Engineer: An arginine in one of the target's loops sits among several CDR3 residues of our nanobody. The target is an SH3 domain-containing protein from Streptomyces, possibly just one domain of it.

Target: MLSAKIRRSAAWGGVVATLTGAWVLGGAGTANAAGFHTANVQVNVRTGPSTSHRIIQVLPARSVVNIVCQTEGERVTGTYGTSAIWDKLSNNGFVSDTNVNTGSDGYIPGSPRCSGSPS

Starting nanobody: QVQLVESGGGLVQPGGSLRLSCAASGFTLSNASVGWYRQAPGKQRELVARFLSNGIKIYADSVKGRFTISGDNAKNTVYLQMNSLKPEDTAVYYCNADVGPGRTKGGEYLYWGQGTQVTVSS

A model of the two together, with the target as the first chain:
Amino acid sequence: MLSAKIRRSAAWGGVVATLTGAWVLGGAGTANAAGFHTANVQVNVRTGPSTSHRIIQVLPARSVVNIVCQTEGERVTGTYGTSAIWDKLSNNGFVSDTNVNTGSDGYIPGSPRCSGSPS
Amino acid sequence: QVQLVESGGGLVQPGGSLRLSCAASGFTLSNASVGWYRQAPGKQRELVARFLSNGIKIYADSVKGRFTISGDNAKNTVYLQMNSLKPEDTAVYYCNADVGPGRTKGGEYLYWGQGTQVTVSS
């Protein structure tokens, strides 16, 4: 609260407006199918939840990603703060949650934790 | 209050092994994420391995299969077993503990040891 890091809320108010046709805006039991925007910087997609995992893709600023699960990893600093949360994407790559505008300071409500160890 | 003391570094030939130790005080090992970083001359510090607070272990791609991180709660100590060592593993190895919540303002919950030198040379 004293050092406010203002987060844009992309997962909230805009969710219905960003959905088209086949997507379902779910309740507590289902993940939202709409993606999240990444920060206004290039974002590395890695093989695991640390900066010492190989980069497999570099996303342009403000890319849209789908998060399948979230996991603890290396604490790093990015656009939206300092966090040990990493987001596993639908392509099985990992991005630091500090560069994804999820609207949440912690884990995304309703998003599962990743099971098992990242390989 | 948190203290981390590394030991076990030294000179070893390529293909050899070393075990690093990080003795922790001021927190309980099972309540923290504890890991090893390394920094070679002229290079950026990089994460080598981390024992996450939920019990999951992660490894840098460059050391996977050769290095193993483990913990001993009775001794409040984390180990890095380094096998099949290569000259590119030469670096100062630092222990790091993260006792922070999900998001933090910066690195205020990160603690570092003073480092132990590992040299892999024939």

What surrounds that arginine?

Analyst: It is Arg75, numbering each chain sequentially rather than by an antibody scheme. The binder's Asp98 pairs with it, while CDR2 and the framework meet the target's nearby Glu72 and Glu74. Every structure and binding effect here is computed, and none is measured.

Engineer: What does L52F do in CDR2?

Analyst: It is predicted to impair binding severely. The binder's Leu52 rests against the target's Glu72 and Gly73, and with phenylalanine no reliable pose emerges. The ring may be hard to accommodate in this particular design.

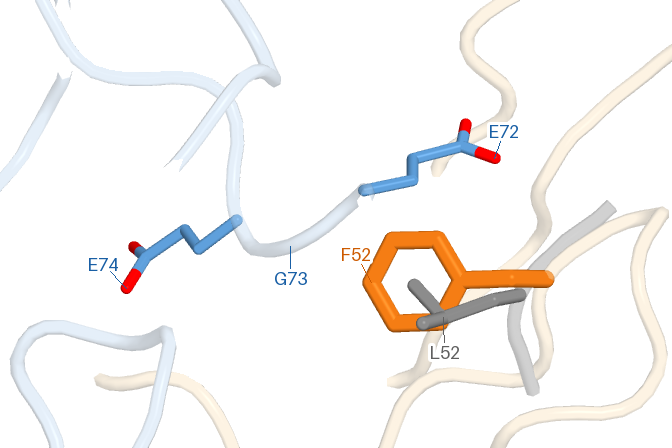
L52F beside the target's Glu72, Gly73 and Glu74, with the old side chain gray, the new one orange and target residues blue. In every panel, a dashed line is a polar contact in that particular model; the text goes by what most predictions agree on, which may be fewer bonds.

Engineer: And S53R, next door?

Analyst: The modelled interaction gets much stronger, making this mutant the current lead. Serine hydrogen-bonds to the target's Glu72 through backbone and side chain. Arginine keeps the backbone bond and forms a salt bridge, despite lying near the target's like-charged Arg75. The binder's Gly102 also gains a backbone bond to the target's Ala84. Fuller engagement of Glu72 plausibly helps.

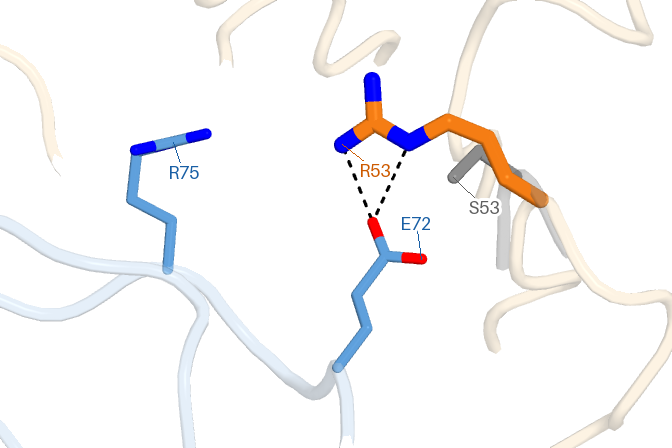
S53R with the target's Glu72 and Arg75.

Engineer: What about L110A in CDR3?

Analyst: Predicted binding suffers badly. Leucine lies against the target's Arg75, whereas alanine makes no lasting contact, and CDR3 loses bonds to the target's Tyr80 and Ala84 backbones. Leucine probably supports both the arginine and the binder loop around it.

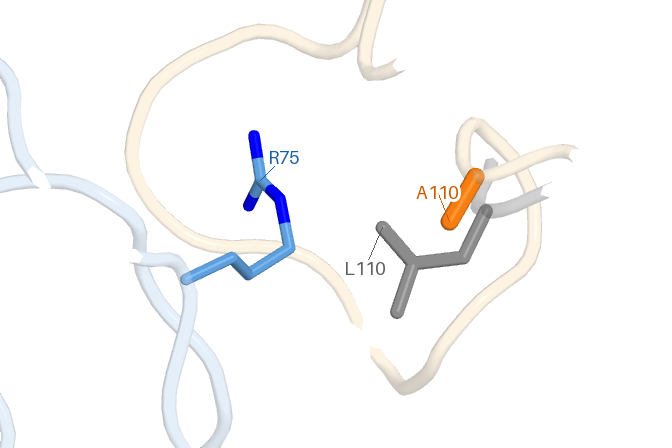
L110A with the target's Arg75.

Engineer: How does G100F fare in the same loop?

Analyst: The modelled interaction becomes far weaker. The glycine's backbone hydrogen-bonds to the target's Arg75, but the mutant has no dependable pose. A ring may crowd the loop or disfavor a shape that glycine allows.

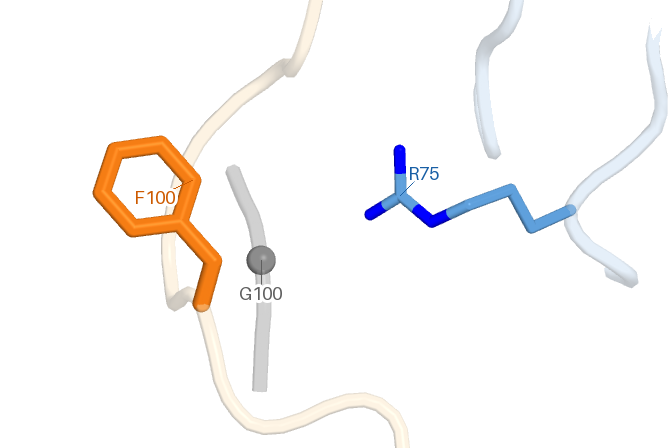
G100F with the target's Arg75.

Engineer: Back in CDR2, what happens with R53T?

Analyst: Predicted binding is essentially unchanged, so Arg53 stays. Threonine replaces the salt bridge to the target's Glu72 with a hydrogen bond and packing, and keeps the backbone bond, while the binder's Gly100 loses its bond to Arg75. Positive charge therefore seems optional. Both residues may simply offer Glu72 more surface than serine does.

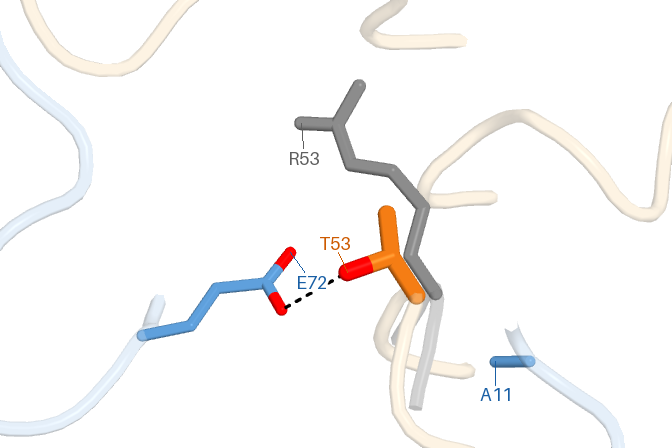
R53T with the target's Ala11 and Glu72.

Engineer: And D98Q in CDR3?

Analyst: That edit is predicted to impair binding sharply. Aspartate sits against the target's Arg75 in a salt bridge, and the glutamine mutant finds no convincing pose. Glutamine is longer and neutral, so the missing charge is a likely cause, though fit could matter too.

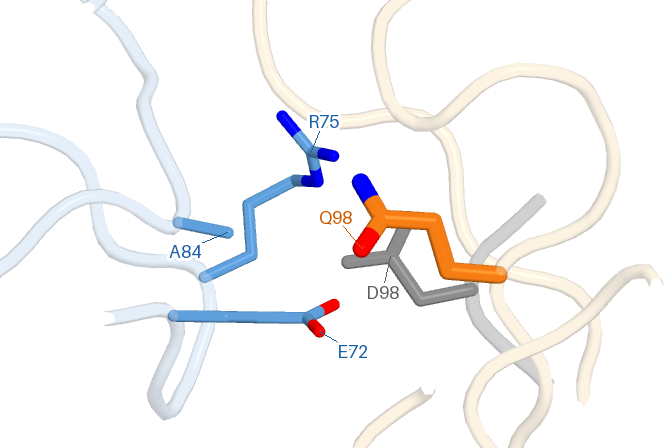
D98Q with the target's Glu72, Arg75 and Ala84.

Engineer: What does G106P do, further along CDR3?

Analyst: It is predicted to improve binding and joins Arg53 in the current lead. Glycine has no stable target contact, and proline only grazes the target's Thr77 and Thr82, but the binder's Thr104 now packs against Arg75. Proline restricts the backbone, so it may help by steadying the loop.

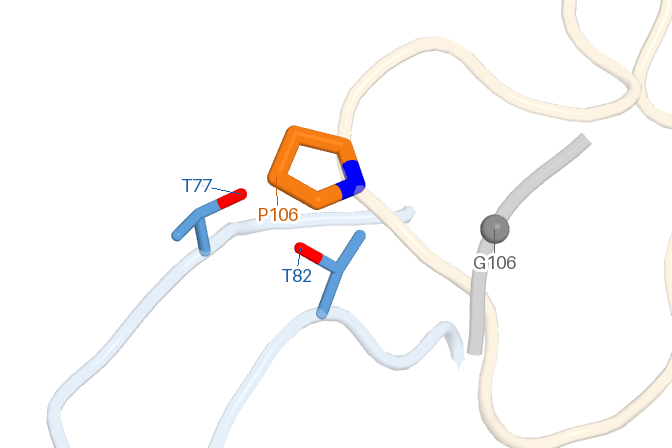
G106P with the target's Thr77 and Thr82.

Engineer: How about S33L in CDR1?

Analyst: The modelled interaction weakens greatly. Serine just brushes the target's Glu72, and leucine leaves the complex without a trustworthy pose. So faint a contact explains little, although space may be tight.

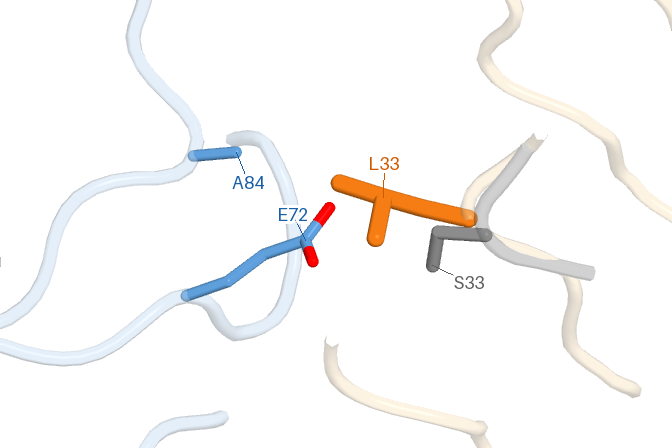
S33L with the target's Glu72 and Ala84.

Engineer: What comes of R103Y, in the middle of CDR3?

Analyst: The modelled interaction gets stronger, and the current lead now carries Tyr103 too. Arginine bonds to the target's Tyr80 backbone and forms a salt bridge with its Asp105. Tyrosine instead packs against the target's Gly81, Thr82, Ser83, Ile85, Thr98 and Asp105, and hydrogen-bonds to Lys5 and to both the side chain and backbone of Asp97. A broad ring with a polar tip appears to suit this patch better than a charge.

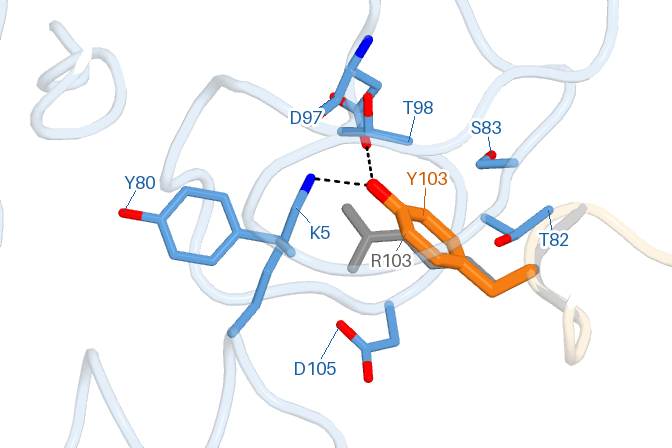
R103Y with the target's Lys5, Tyr80, Thr82, Ser83, Asp97, Thr98 and Asp105.

Engineer: And Y103I at that same position?

Analyst: A large loss of binding is predicted. Isoleucine touches the target's Ile85 and Tyr107, and its backbone bonds to Arg75 and Ala84, but the bonds to Lys5 and Asp97 vanish along with most of the ring's packing. Neighboring CDR3 residues also lose contacts with Arg75 and Ser83. Hydrophobicity alone seems insufficient, since both arginine and tyrosine reach farther and end in polar groups.

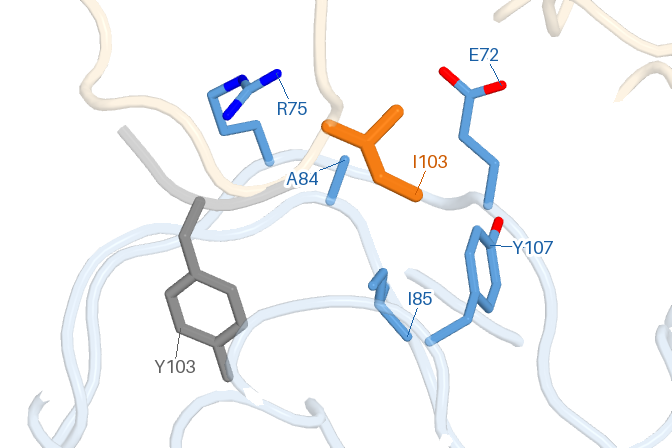
Y103I with the target's Glu72, Arg75, Ala84, Ile85 and Tyr107.

Engineer: What does L52G do in CDR2?

Analyst: It makes the modelled interaction much weaker. Leucine's packing against the target's Glu72 has no counterpart in glycine, and no reliable pose appears. The position probably needs some bulk, and glycine may also loosen the loop.

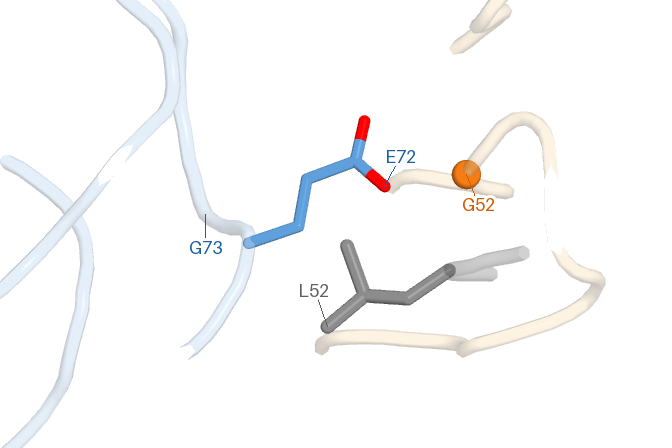
L52G with the target's Glu72 and Gly73.

Engineer: What about S33K in CDR1?

Analyst: This is predicted to impair binding heavily. Serine lightly touches the target's Glu72, which lysine could in principle pair with, yet the mutant has no credible pose. Together with the leucine result, that suggests little room for a long side chain.

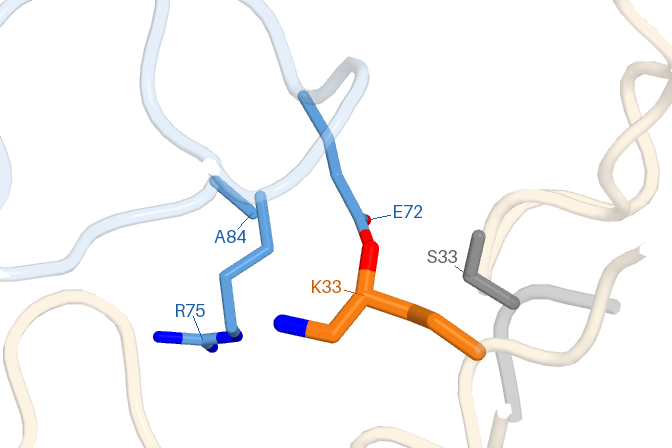
S33K with the target's Glu72, Arg75 and Ala84.

Engineer: And G102V in CDR3?

Analyst: Predicted binding drops steeply. Valine keeps glycine's backbone bonds to the target's Arg75, Ser83 and Ala84, and adds packing against Glu72, Ile85 and Tyr107. However, the binder's Arg53 loses its backbone bond to Glu72, and Tyr103 loses touch with Ile85 and the Asp97 backbone. The added bulk seems to displace more valuable contacts.

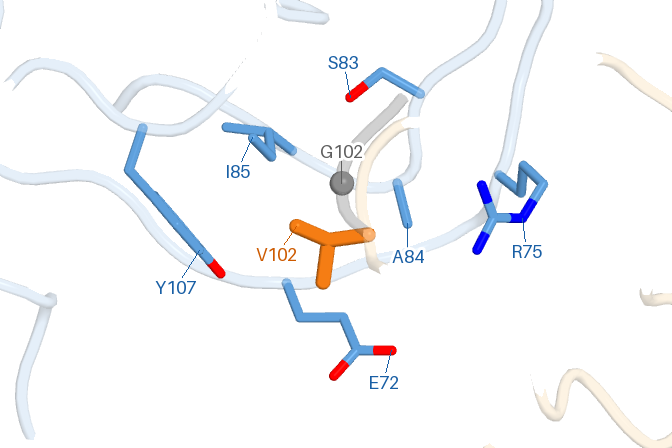
G102V with the target's Glu72, Arg75, Ser83, Ala84, Ile85 and Tyr107.

Engineer: How does D98G fare?

Analyst: The modelled interaction is far weaker. Glycine can supply neither aspartate's salt bridge nor its packing with the target's Arg75, and the pose becomes uncertain. Both a longer and a smaller neutral residue fare poorly, which points toward the negative charge.

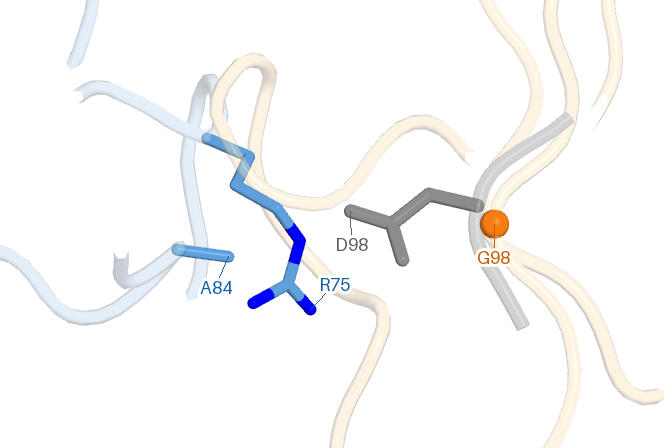
D98G with the target's Arg75 and Ala84.

Engineer: What does L52F do on the current lead?

Analyst: Predicted binding stays about level, so Leu52 remains. Leucine packs against the target's Glu72, and phenylalanine reaches Gly73 as well. Meanwhile the binder's Arg53 loses its backbone bond to Glu72, and its Asp61 loses a salt bridge to the target's Arg54. The same edit is predicted to be very damaging in the starting design, so the intervening edits apparently make it tolerable, though the contacts don't show how.

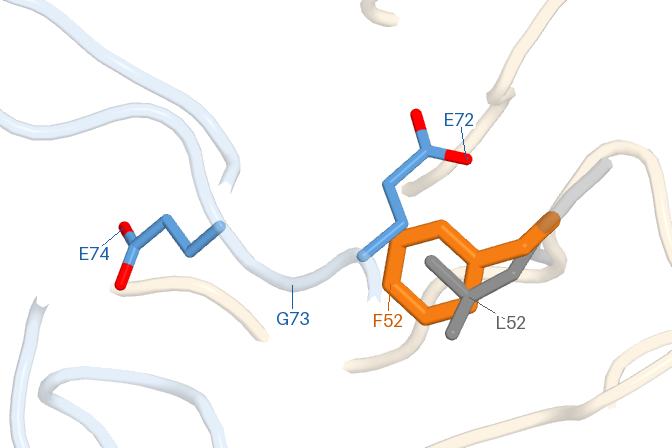
L52F with the target's Glu72, Gly73 and Glu74.

Engineer: Which design comes out best overall?

Analyst: The one combining S53R, R103Y and G106P. It has a confidently modelled interface and is predicted to bind far better than the start.

Final nanobody: QVQLVESGGGLVQPGGSLRLSCAASGFTLSNASVGWYRQAPGKQRELVARFLRNGIKIYADSVKGRFTISGDNAKNTVYLQMNSLKPEDTAVYYCNADVGPGYTKPGEYLYWGQGTQVTVSS

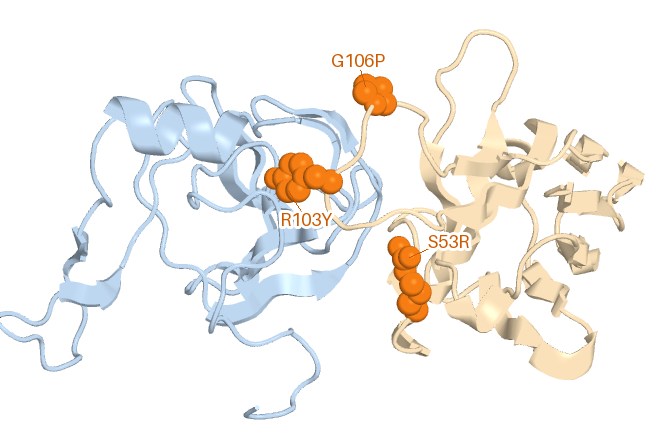
The whole final complex, with the target pale blue, the binder pale orange and the side chains that differ from the start as orange spheres.

Engineer: So what does this target want from a binder?

Analyst: The predictions favor surrounding the target's Arg75 with an acidic Asp98, a hydrophobic Leu110 and backbone bonds from CDR3. They favor a polar-tipped aromatic, Tyr103, reaching the target's Lys5 and Asp97, and proline at binder position 106. Against the target's Glu72, they favor leucine at 52, with phenylalanine tolerated only in context, and arginine or threonine at 53. The binder's Tyr37, Leu47, Tyr59 and Asp61 hold the target's Glu74 and its Ser52 to Arg54 loop, though no edit tests them. The predictions argue against enlarging the binder's Ser33, Gly100 or Gly102, neutralizing Asp98, trimming Leu52 or Leu110, or putting a short, purely hydrophobic side chain at 103.